# Editing a nanobody against a rhodanese-related sulfurtransferase

Target, a rhodanese-related sulfurtransferase: MPQQIKKGYKALLAEADAVVPTLGIEEVRKLQGQDEVVFVDLRDPREIEREGKMPGAFHCPRGMLEFWIDPESPYHKPVFAQDKRFVFFCAGGWRSALAARTAIEMGLSPVAHLKGGFGAWKKAGAPTEMPQPRSEAQPKTGS

Starting nanobody, numbered sequentially along its chain: EVQLVESGGGVVQPGGSLRLSCVASRIIFSLLVMAWYRQTPGNQRDWLATINQGGATAYADSVKGRFTVSRDNAKNTVYLQMNSLRPEDTALYYCRDMWYGYWGQGTLVTVSS

Backbone model:
Amino acid sequence: MPQQIKKGYKALLAEADAVVPTLGIEEVRKLQGQDEVVFVDLRDPREIEREGKMPGAFHCPRGMLEFWIDPESPYHKPVFAQDKRFVFFCAGGWRSALAARTAIEMGLSPVAHLKGGFGAWKKAGAPTEMPQPRSEAQPKTGS
Amino acid sequence: EVQLVESGGGVVQPGGSLRLSCVASRIIFSLLVMAWYRQTPGNQRDWLATINQGGATAYADSVKGRFTVSRDNAKNTVYLQMNSLRPEDTALYYCRDMWYGYWGQGTLVTVSS
């Protein structure tokens, strides 16, 4: 018998939506470049290579997020210990909603996420850049 | 300067009810996710309830079924209806805006016979 899922992804997203501040593209565009705001790109590296990235965003793999947030973790990143506001995003907004819910439960606040994710960012004509291929696995010279 | 001002606290007997209000000024209230917290001396502020821009709500297990959060965007006000109050609900109650991080000054609720 396959496992029976008792709480599906739509229910989890609805729970996140009730507690996570959700920002639209117009509001997020106004925040870009502000010193007090950190954008956190939760997409995996292959998505970034394929689709580009938001200039200046901090890349945090979704699978490491909790360990990068928590100062008691050996993987802690100092960016999450700053007195700043965090805007999480992914490709479409589902992963970032769930991630932001988790971050708020951990005590990281303020945290919001971008409705529509990087897809909405691109659709609005907002600035993007392509990452250098070297960042992922190019130990050779000349890259 | 942004202000959040709580009111409606007081002394009530066990089993009683109170309605707290929190009025926001100098901020676009309709865009806010608003929350209620409470605090007893020597402890951290405990989350109780949250209401988003569209009126969707979430509650801590300790108050689910007894407390109801609501909002009136025309009055820039969020409410906490507290029913079936118990002595352990005695605390200083705060409202909070979840994106900008502003707190009110708090309103005291005392539940005693």
């Amino acid at each position: 018998m396959p496992q029976q899922i008792k709480k599906g992804y739509k229910a989890l997203l609805a729970e996140a939506d009730a507690v996570v501040p959700t920002l639209g593209i117009e509001e997020v565009r106004k925040l870009q470049g502000q010193d007090e705001v950190v954008f956190v790109d939760l997409r995996d590296p292959r998505e970034i290579e394929r689709e580009g990235k938001m200039p200046g965003a901090f890349h945090c793999p979704r699978g490491m997020l909790e360990f990068w947030i928590d100062p008691e973790s050996p993987y802690h990143k100092p960016v999450f210990a700053q007195d700043k506001r965090f805007v999480f995003f992914c490709a479409g907004g589902w992963r970032s909603a769930l991630a932001a819910r988790t971050a708020i439960e951990m005590g990281l606040s303020p945290v919001a996420h971008l409705k529509g994710g990087f897809g909405a960012w691109k659709k609005a004509g907002a600035p993007t850049e392509m990452p250098q291929p070297r960042s992922e696995a190019q130990p050779k010279t000349g890259s | 300067e942004v202000q959040l001002v709580e009111s409606g606290g007081g002394v009530v007997q066990p089993g009683g009810s109170l309605r707290l209000s929190c009025v926001a000024s100098r901020i676009i209230f309709s865009l806010l996710v608003m929350a209620w917290y409470r605090q007893t001396p020597g402890n951290q502020r405990d989350w109780l309830a949250t209401i988003n821009q569209g009126g969707a709500t979430a509650y801590a297990d300790s108050v689910k079924g007894r407390f109801t959060v609501s909002r009136d965007n025309a009055k820039n006000t969020v409410y906490l209806q507290m029913n079936s109050l118990r002595p352990e609900d005695t605390a200083l109650y705060y409202c909070r805006d979840m994106w900008y991080g502003y707190w009110g000054q708090g309103t005291l609720v005392t539940v005693s016979s």

All structures and binding effects described here were computed, not measured.

## Round 1: leucine in place of Met98, threonine in place of Trp99, arginine in place of Tyr100

These three edits in the binder's CDR3 loop greatly reduced predicted binding. Trp99 had rested against a largely hydrophobic target patch: Pro21, Leu23, Arg85, Phe86, Val87, Val111 and Ala112. Its neighbours Met98 and Tyr100 had touched target Pro21 and Arg85, respectively.

The variant could not be placed reliably on the target, so its contacts were unknown. Threonine probably covered too little of the patch, though the other edits may have shared the blame.

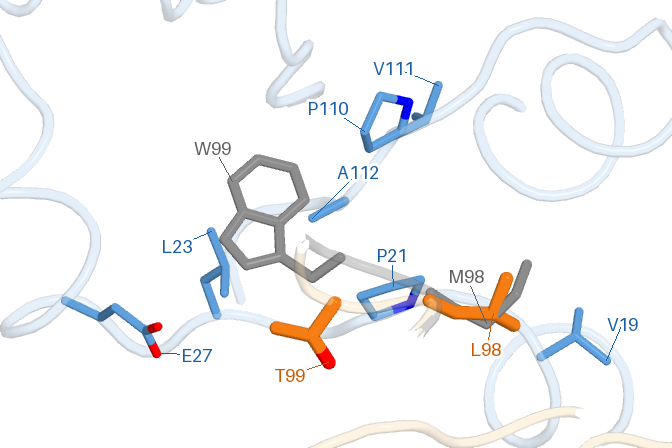
Threonine in place of Trp99 and leucine in place of Met98 near target Pro21, Leu23 and Val111, with old side chains gray, new ones orange and target residues blue. Dashes in these pictures mark polar contacts in a single prediction; the discussion ignores those that don't recur across predictions.

## Round 2: tryptophan in place of Tyr100

Predicted binding was reduced with tryptophan at position 100. Tyrosine had lain against target Arg85, and no dependable arrangement emerged for its replacement. The larger ring may have fitted poorly there.

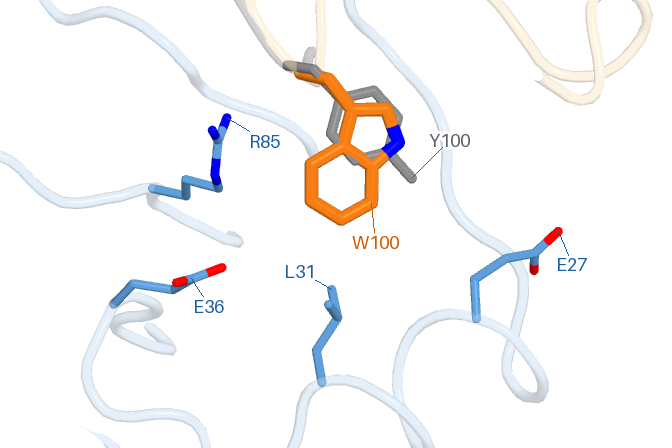
Tryptophan in place of Tyr100, with target Glu27, Leu31, Glu36 and Arg85.

## Round 3: methionine in place of Gln53

Methionine at this CDR2 position sharply reduced predicted binding. Gln53 had only grazed target Thr22, and the variant's placement was uncertain, so the contacts did not explain the loss.

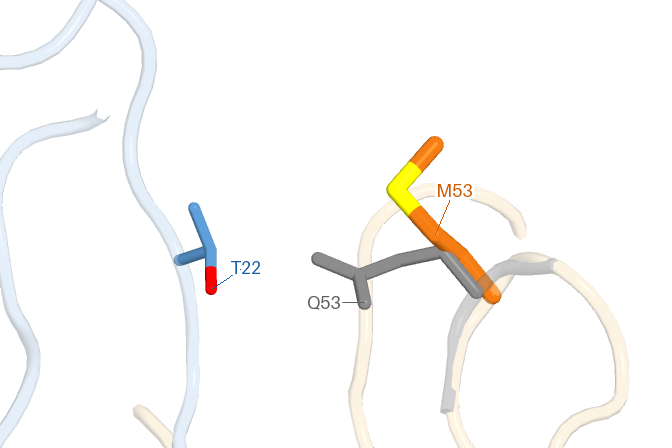
Methionine in place of Gln53, with target Thr22.

## Round 4: leucine in place of Val33, tyrosine in place of Ala58, serine in place of Trp99

Together, these edits left predicted binding much reduced. Val33, in CDR1, had sat against target Pro21, while Ala58 had brushed target Ala18 and Val19. The new contacts could not be established. Trading the broad Trp99 ring for a small polar group was a likely cause, but it was not tested alone.

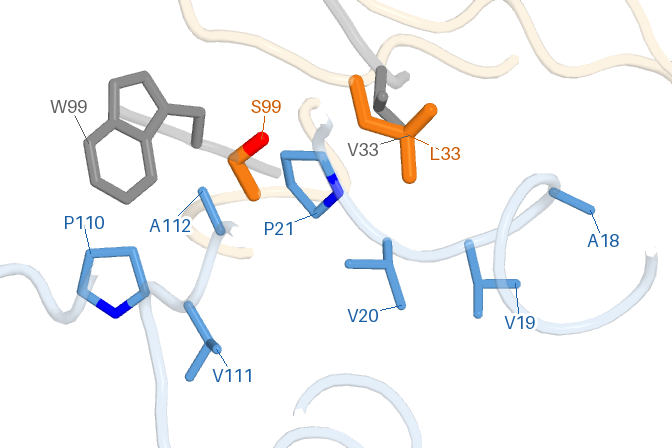
Serine in place of Trp99 and leucine in place of Val33, with target Val19, Pro21 and Val111.

## Round 5: arginine in place of Asn52

Arginine at position 52 strongly reduced predicted binding. Asn52 had hydrogen-bonded to both the backbone and side chain of target Asp17 and touched target Ala18. The variant had no trustworthy modelled position. Although arginine can pair with aspartate, it was probably too long to reproduce the short amide's bonds.

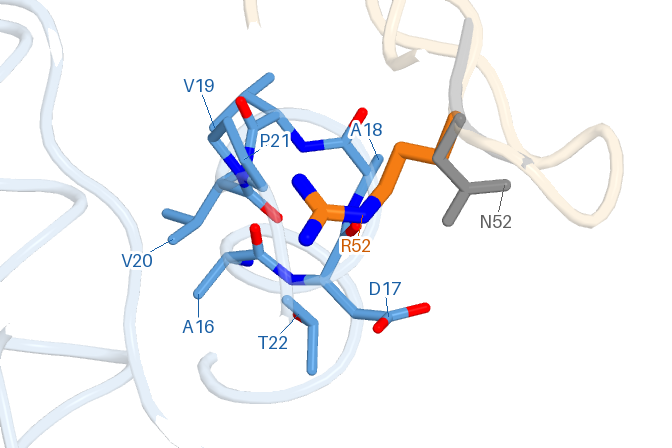
Arginine in place of Asn52, with target Asp17, Ala18 and Val19.

## Round 6: valine in place of Asn52, isoleucine in place of Thr57, tyrosine in place of Ala58

Predicted binding was greatly reduced by this CDR2 combination. Thr57 and Ala58 had only skimmed the target around Ala18, and the new interface was unresolved. Valine's side chain could not have kept the hydrogen bonds to target Asp17, a plausible cost that was inseparable from the other edits.

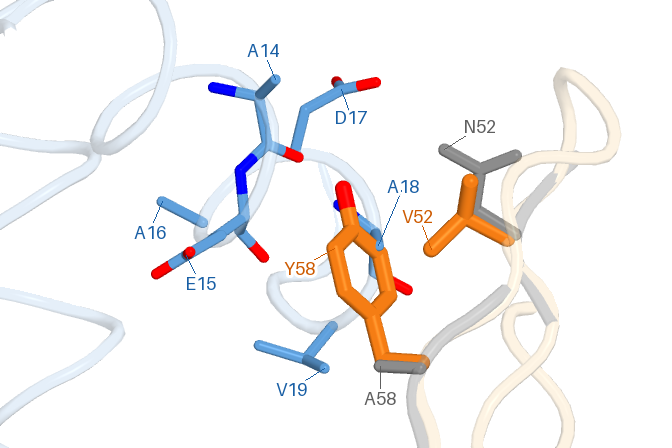
Valine in place of Asn52 and tyrosine in place of Ala58, with target Asp17, Ala18 and Val19.

## Round 7: glutamate in place of Arg96

This charge reversal in CDR3 markedly reduced predicted binding. Arg96 had hydrogen-bonded to target Ser109, and the variant yielded no reliable complex. Either the lost bond or the new negative charge could have mattered, and this round could not distinguish them.

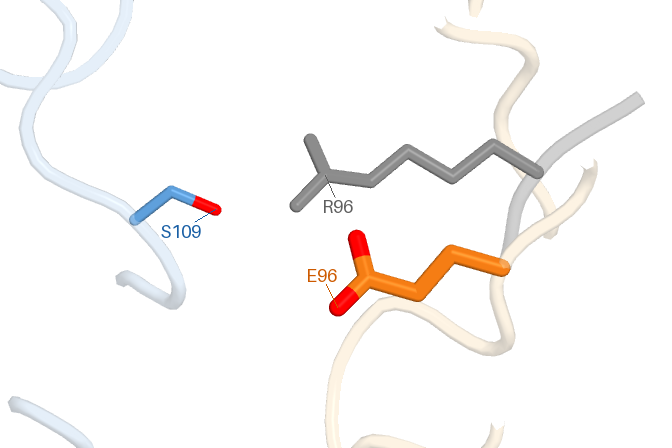
Glutamate in place of Arg96, with target Ser109.

## Round 8: arginine in place of Met98

With arginine at position 98, predicted binding was severely reduced. Methionine had pressed against target Pro21, whereas the arginine's location was uncertain. Proline's nonpolar ring would offer little compensation for stripping water from a charged group, which may explain the result.

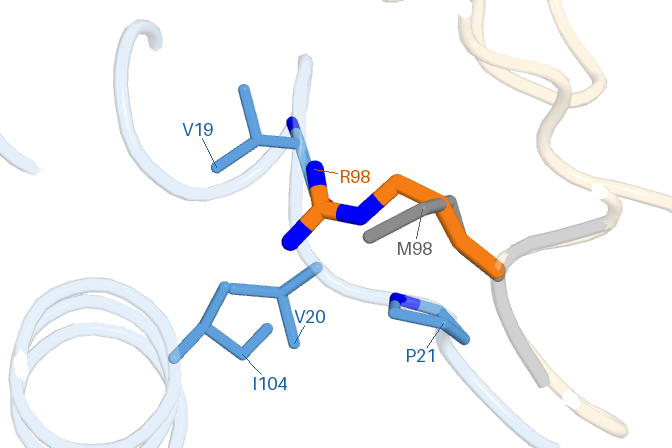
Arginine in place of Met98, with target Val19, Pro21 and Ile104.

## Round 9: phenylalanine in place of Ala58

Phenylalanine here greatly reduced predicted binding, leaving the starting nanobody still the current lead. Alanine had made only glancing contact with target Ala18 and Val19, and the variant could not be positioned with confidence. Along with the tyrosine variants of rounds 4 and 6, this suggested that bulk was poorly tolerated: a light contact need not mean room to grow.

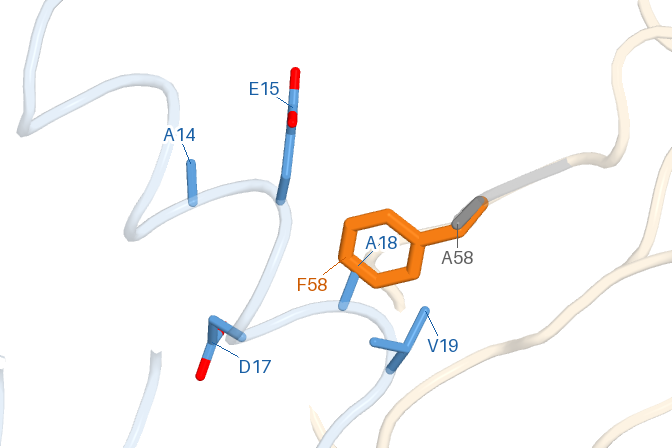
Phenylalanine in place of Ala58, with target Glu15, Ala18 and Val19.

## Round 10: tyrosine in place of Phe29

Tyrosine at this CDR1 position greatly improved predicted binding, and the variant became the current lead. The edit added only a hydroxyl group. Neither residue touched the target consistently, so direct contacts did not explain the gain.

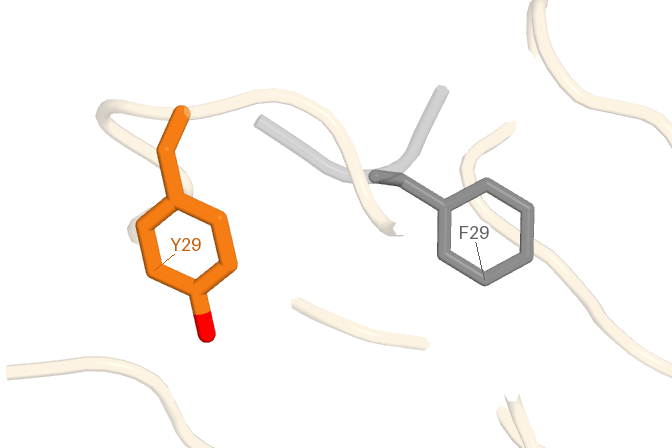
Tyrosine in place of Phe29 on the binder.

## Round 11: aspartate in place of Asn52, lysine in place of Arg96, arginine in place of Tyr100

These edits sharply reduced predicted binding and were discarded. In the current lead, Asn52 bonded to target Asp17 and Arg96 to target Ser109, while Tyr100 met target Arg85 through packing and a backbone hydrogen bond.

The variant's arrangement was unclear. Repulsion was a reasonable inference, since the old geometry would have put aspartate near aspartate and arginine near arginine, but no edit was isolated.

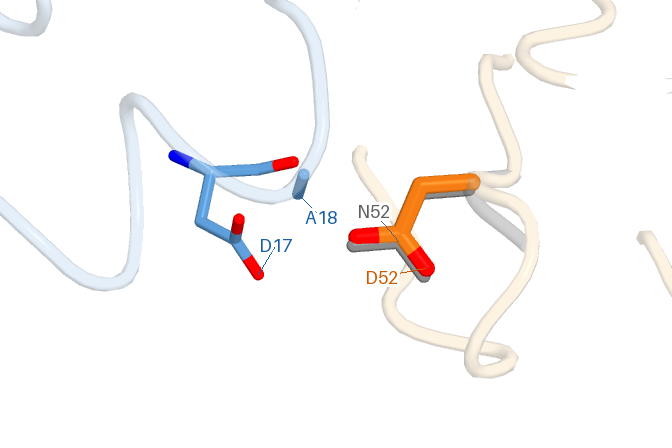
Aspartate in place of Asn52, with target Asp17 and Ala18.

## Round 12: valine in place of Ile51, lysine in place of Ala56, leucine in place of Arg96

Predicted binding was improved, and all three edits passed into the current lead. Position 51 still grazed target Ala18, and Lys56 leaned on that residue as alanine had. Leu96 made no steady target contact, giving up the bond to Ser109, and binder Tyr100 lost its packing against target Arg85.

These contacts did not explain the gain, and no single edit could be credited. The Ser109 bond was dispensable in this combination, however, which hinted that glutamate's charge had been the problem in round 7.

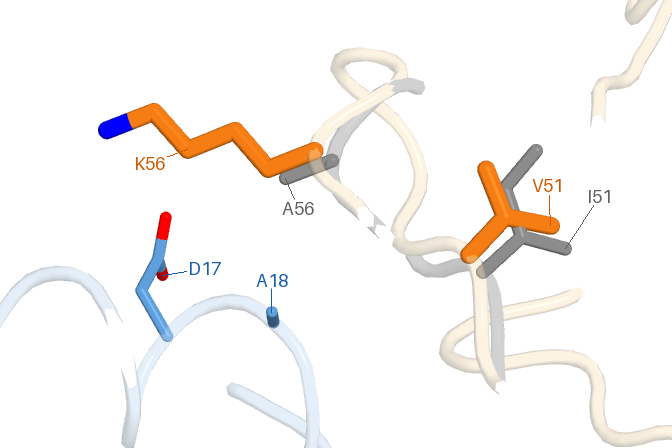
Lysine in place of Ala56 and valine in place of Ile51, with target Asp17 and Ala18.

## Round 13: glutamate in place of Tyr100

Glutamate at position 100 improved predicted binding and was carried forward. Tyrosine had by then only brushed target Arg85, whereas Glu100 hydrogen-bonded to it through the binder's backbone. Binder Tyr29 also gained contacts, settling against target Leu31 and Arg85 and hydrogen-bonding to target Glu36.

Removing a ring may have let Tyr29 approach, and a negative charge may have suited the surroundings of Arg85, although no salt bridge appeared. Both ideas were compatible with the poorer results of variants carrying tryptophan or arginine here.

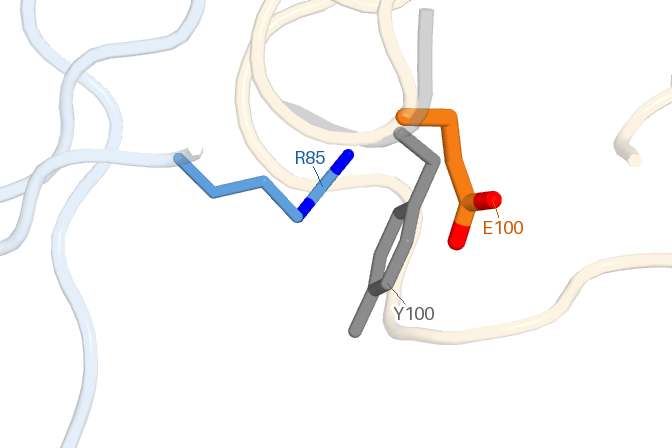
Glutamate in place of Tyr100, with target Arg85.

## Round 14: glutamate in place of Ser30, aspartate in place of Leu32, arginine in place of Ala58

Adding these three charges strongly reduced predicted binding, so the current lead stood. Ser30 had scarcely reached target Glu27, but Glu30 pressed against it, bringing like charges together. Leu32 had covered target Pro21 and Leu23. Asp32 kept the former contact, lost the latter and bonded to the backbone of target Thr22.

Arg58 formed a salt bridge with target Glu15 and touched target Val19, but also approached target Arg101. Repulsion and lost hydrophobic contact probably outweighed the new bonds, with each edit's share unknown.

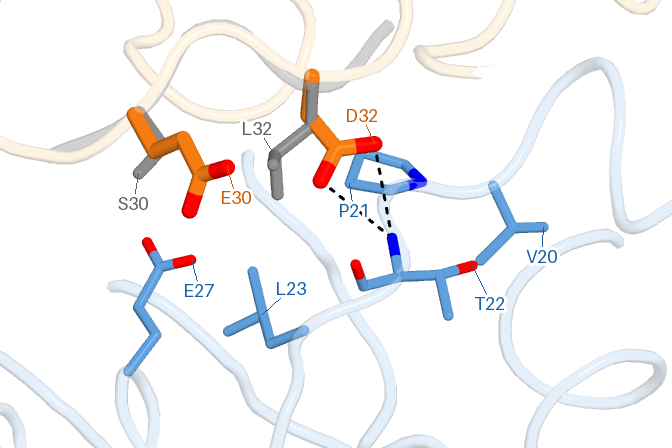
Aspartate in place of Leu32 and glutamate in place of Ser30, with target Pro21, Thr22, Leu23 and Glu27.

## Round 15: leucine in place of Trp99

Predicted binding was greatly reduced by leucine at position 99, and the edit was dropped. Leucine still touched target Pro21 and Leu23, but lost tryptophan's contacts with Arg85, Val87, Pro110, Val111 and Ala112, including the backbone hydrogen bond to Arg85. Binder Tyr29 lost its contacts too. Hydrophobicity alone apparently could not replace the ring's breadth, consistent with the threonine and serine variants.

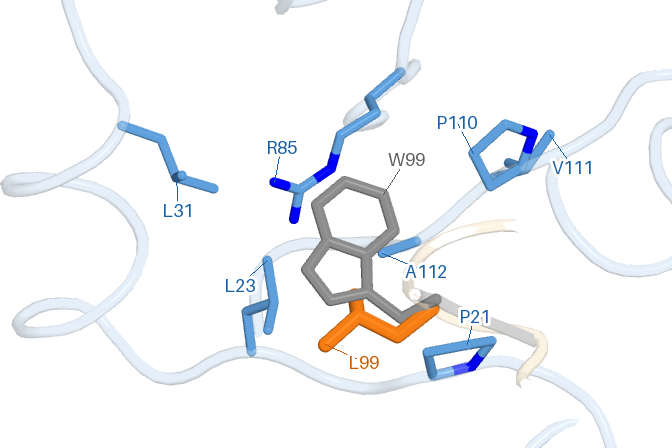
Leucine in place of Trp99, with target Pro21, Leu23, Arg85 and Val111.

## The resulting design

The best design came from round 13, with predicted binding greatly improved over the start and a confidently modelled interface. It carried tyrosine in place of Phe29, valine in place of Ile51, lysine in place of Ala56, leucine in place of Arg96 and glutamate in place of Tyr100.

Final sequence: EVQLVESGGGVVQPGGSLRLSCVASRIIYSLLVMAWYRQTPGNQRDWLATVNQGGKTAYADSVKGRFTVSRDNAKNTVYLQMNSLRPEDTALYYCLDMWEGYWGQGTLVTVSS

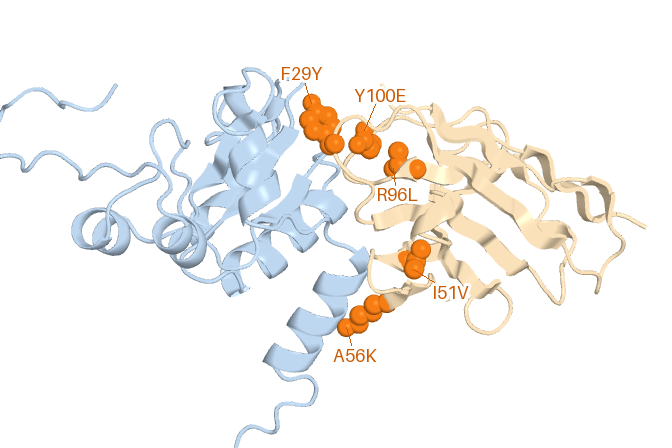
The final complex, with the target pale blue, the binder pale orange and side chains that differ from the start as orange spheres.

## What this target wants from a binder

The predictions favored a hydrophobic centre around target Pro21, with the binder's broad Trp99 ring supported by nonpolar Leu32, Val33 and Met98. Around it, they favored hydrogen bonds from a short, neutral Asn52 to target Asp17, from Thr50 to the backbone of target Ala18, and from Tyr29 to target Glu36. Thr50 was never edited, so its importance was untested. At position 100, beside target Arg85, glutamate was preferred to tyrosine.

The predictions disfavored smaller side chains at binder position 99, bulk at 58, arginine at 52 or 98, glutamate at 96, methionine at 53 and tryptophan at 100. Less directly, combined edits argued against placing like charges near target Asp17, Glu27, Arg85 or Arg101.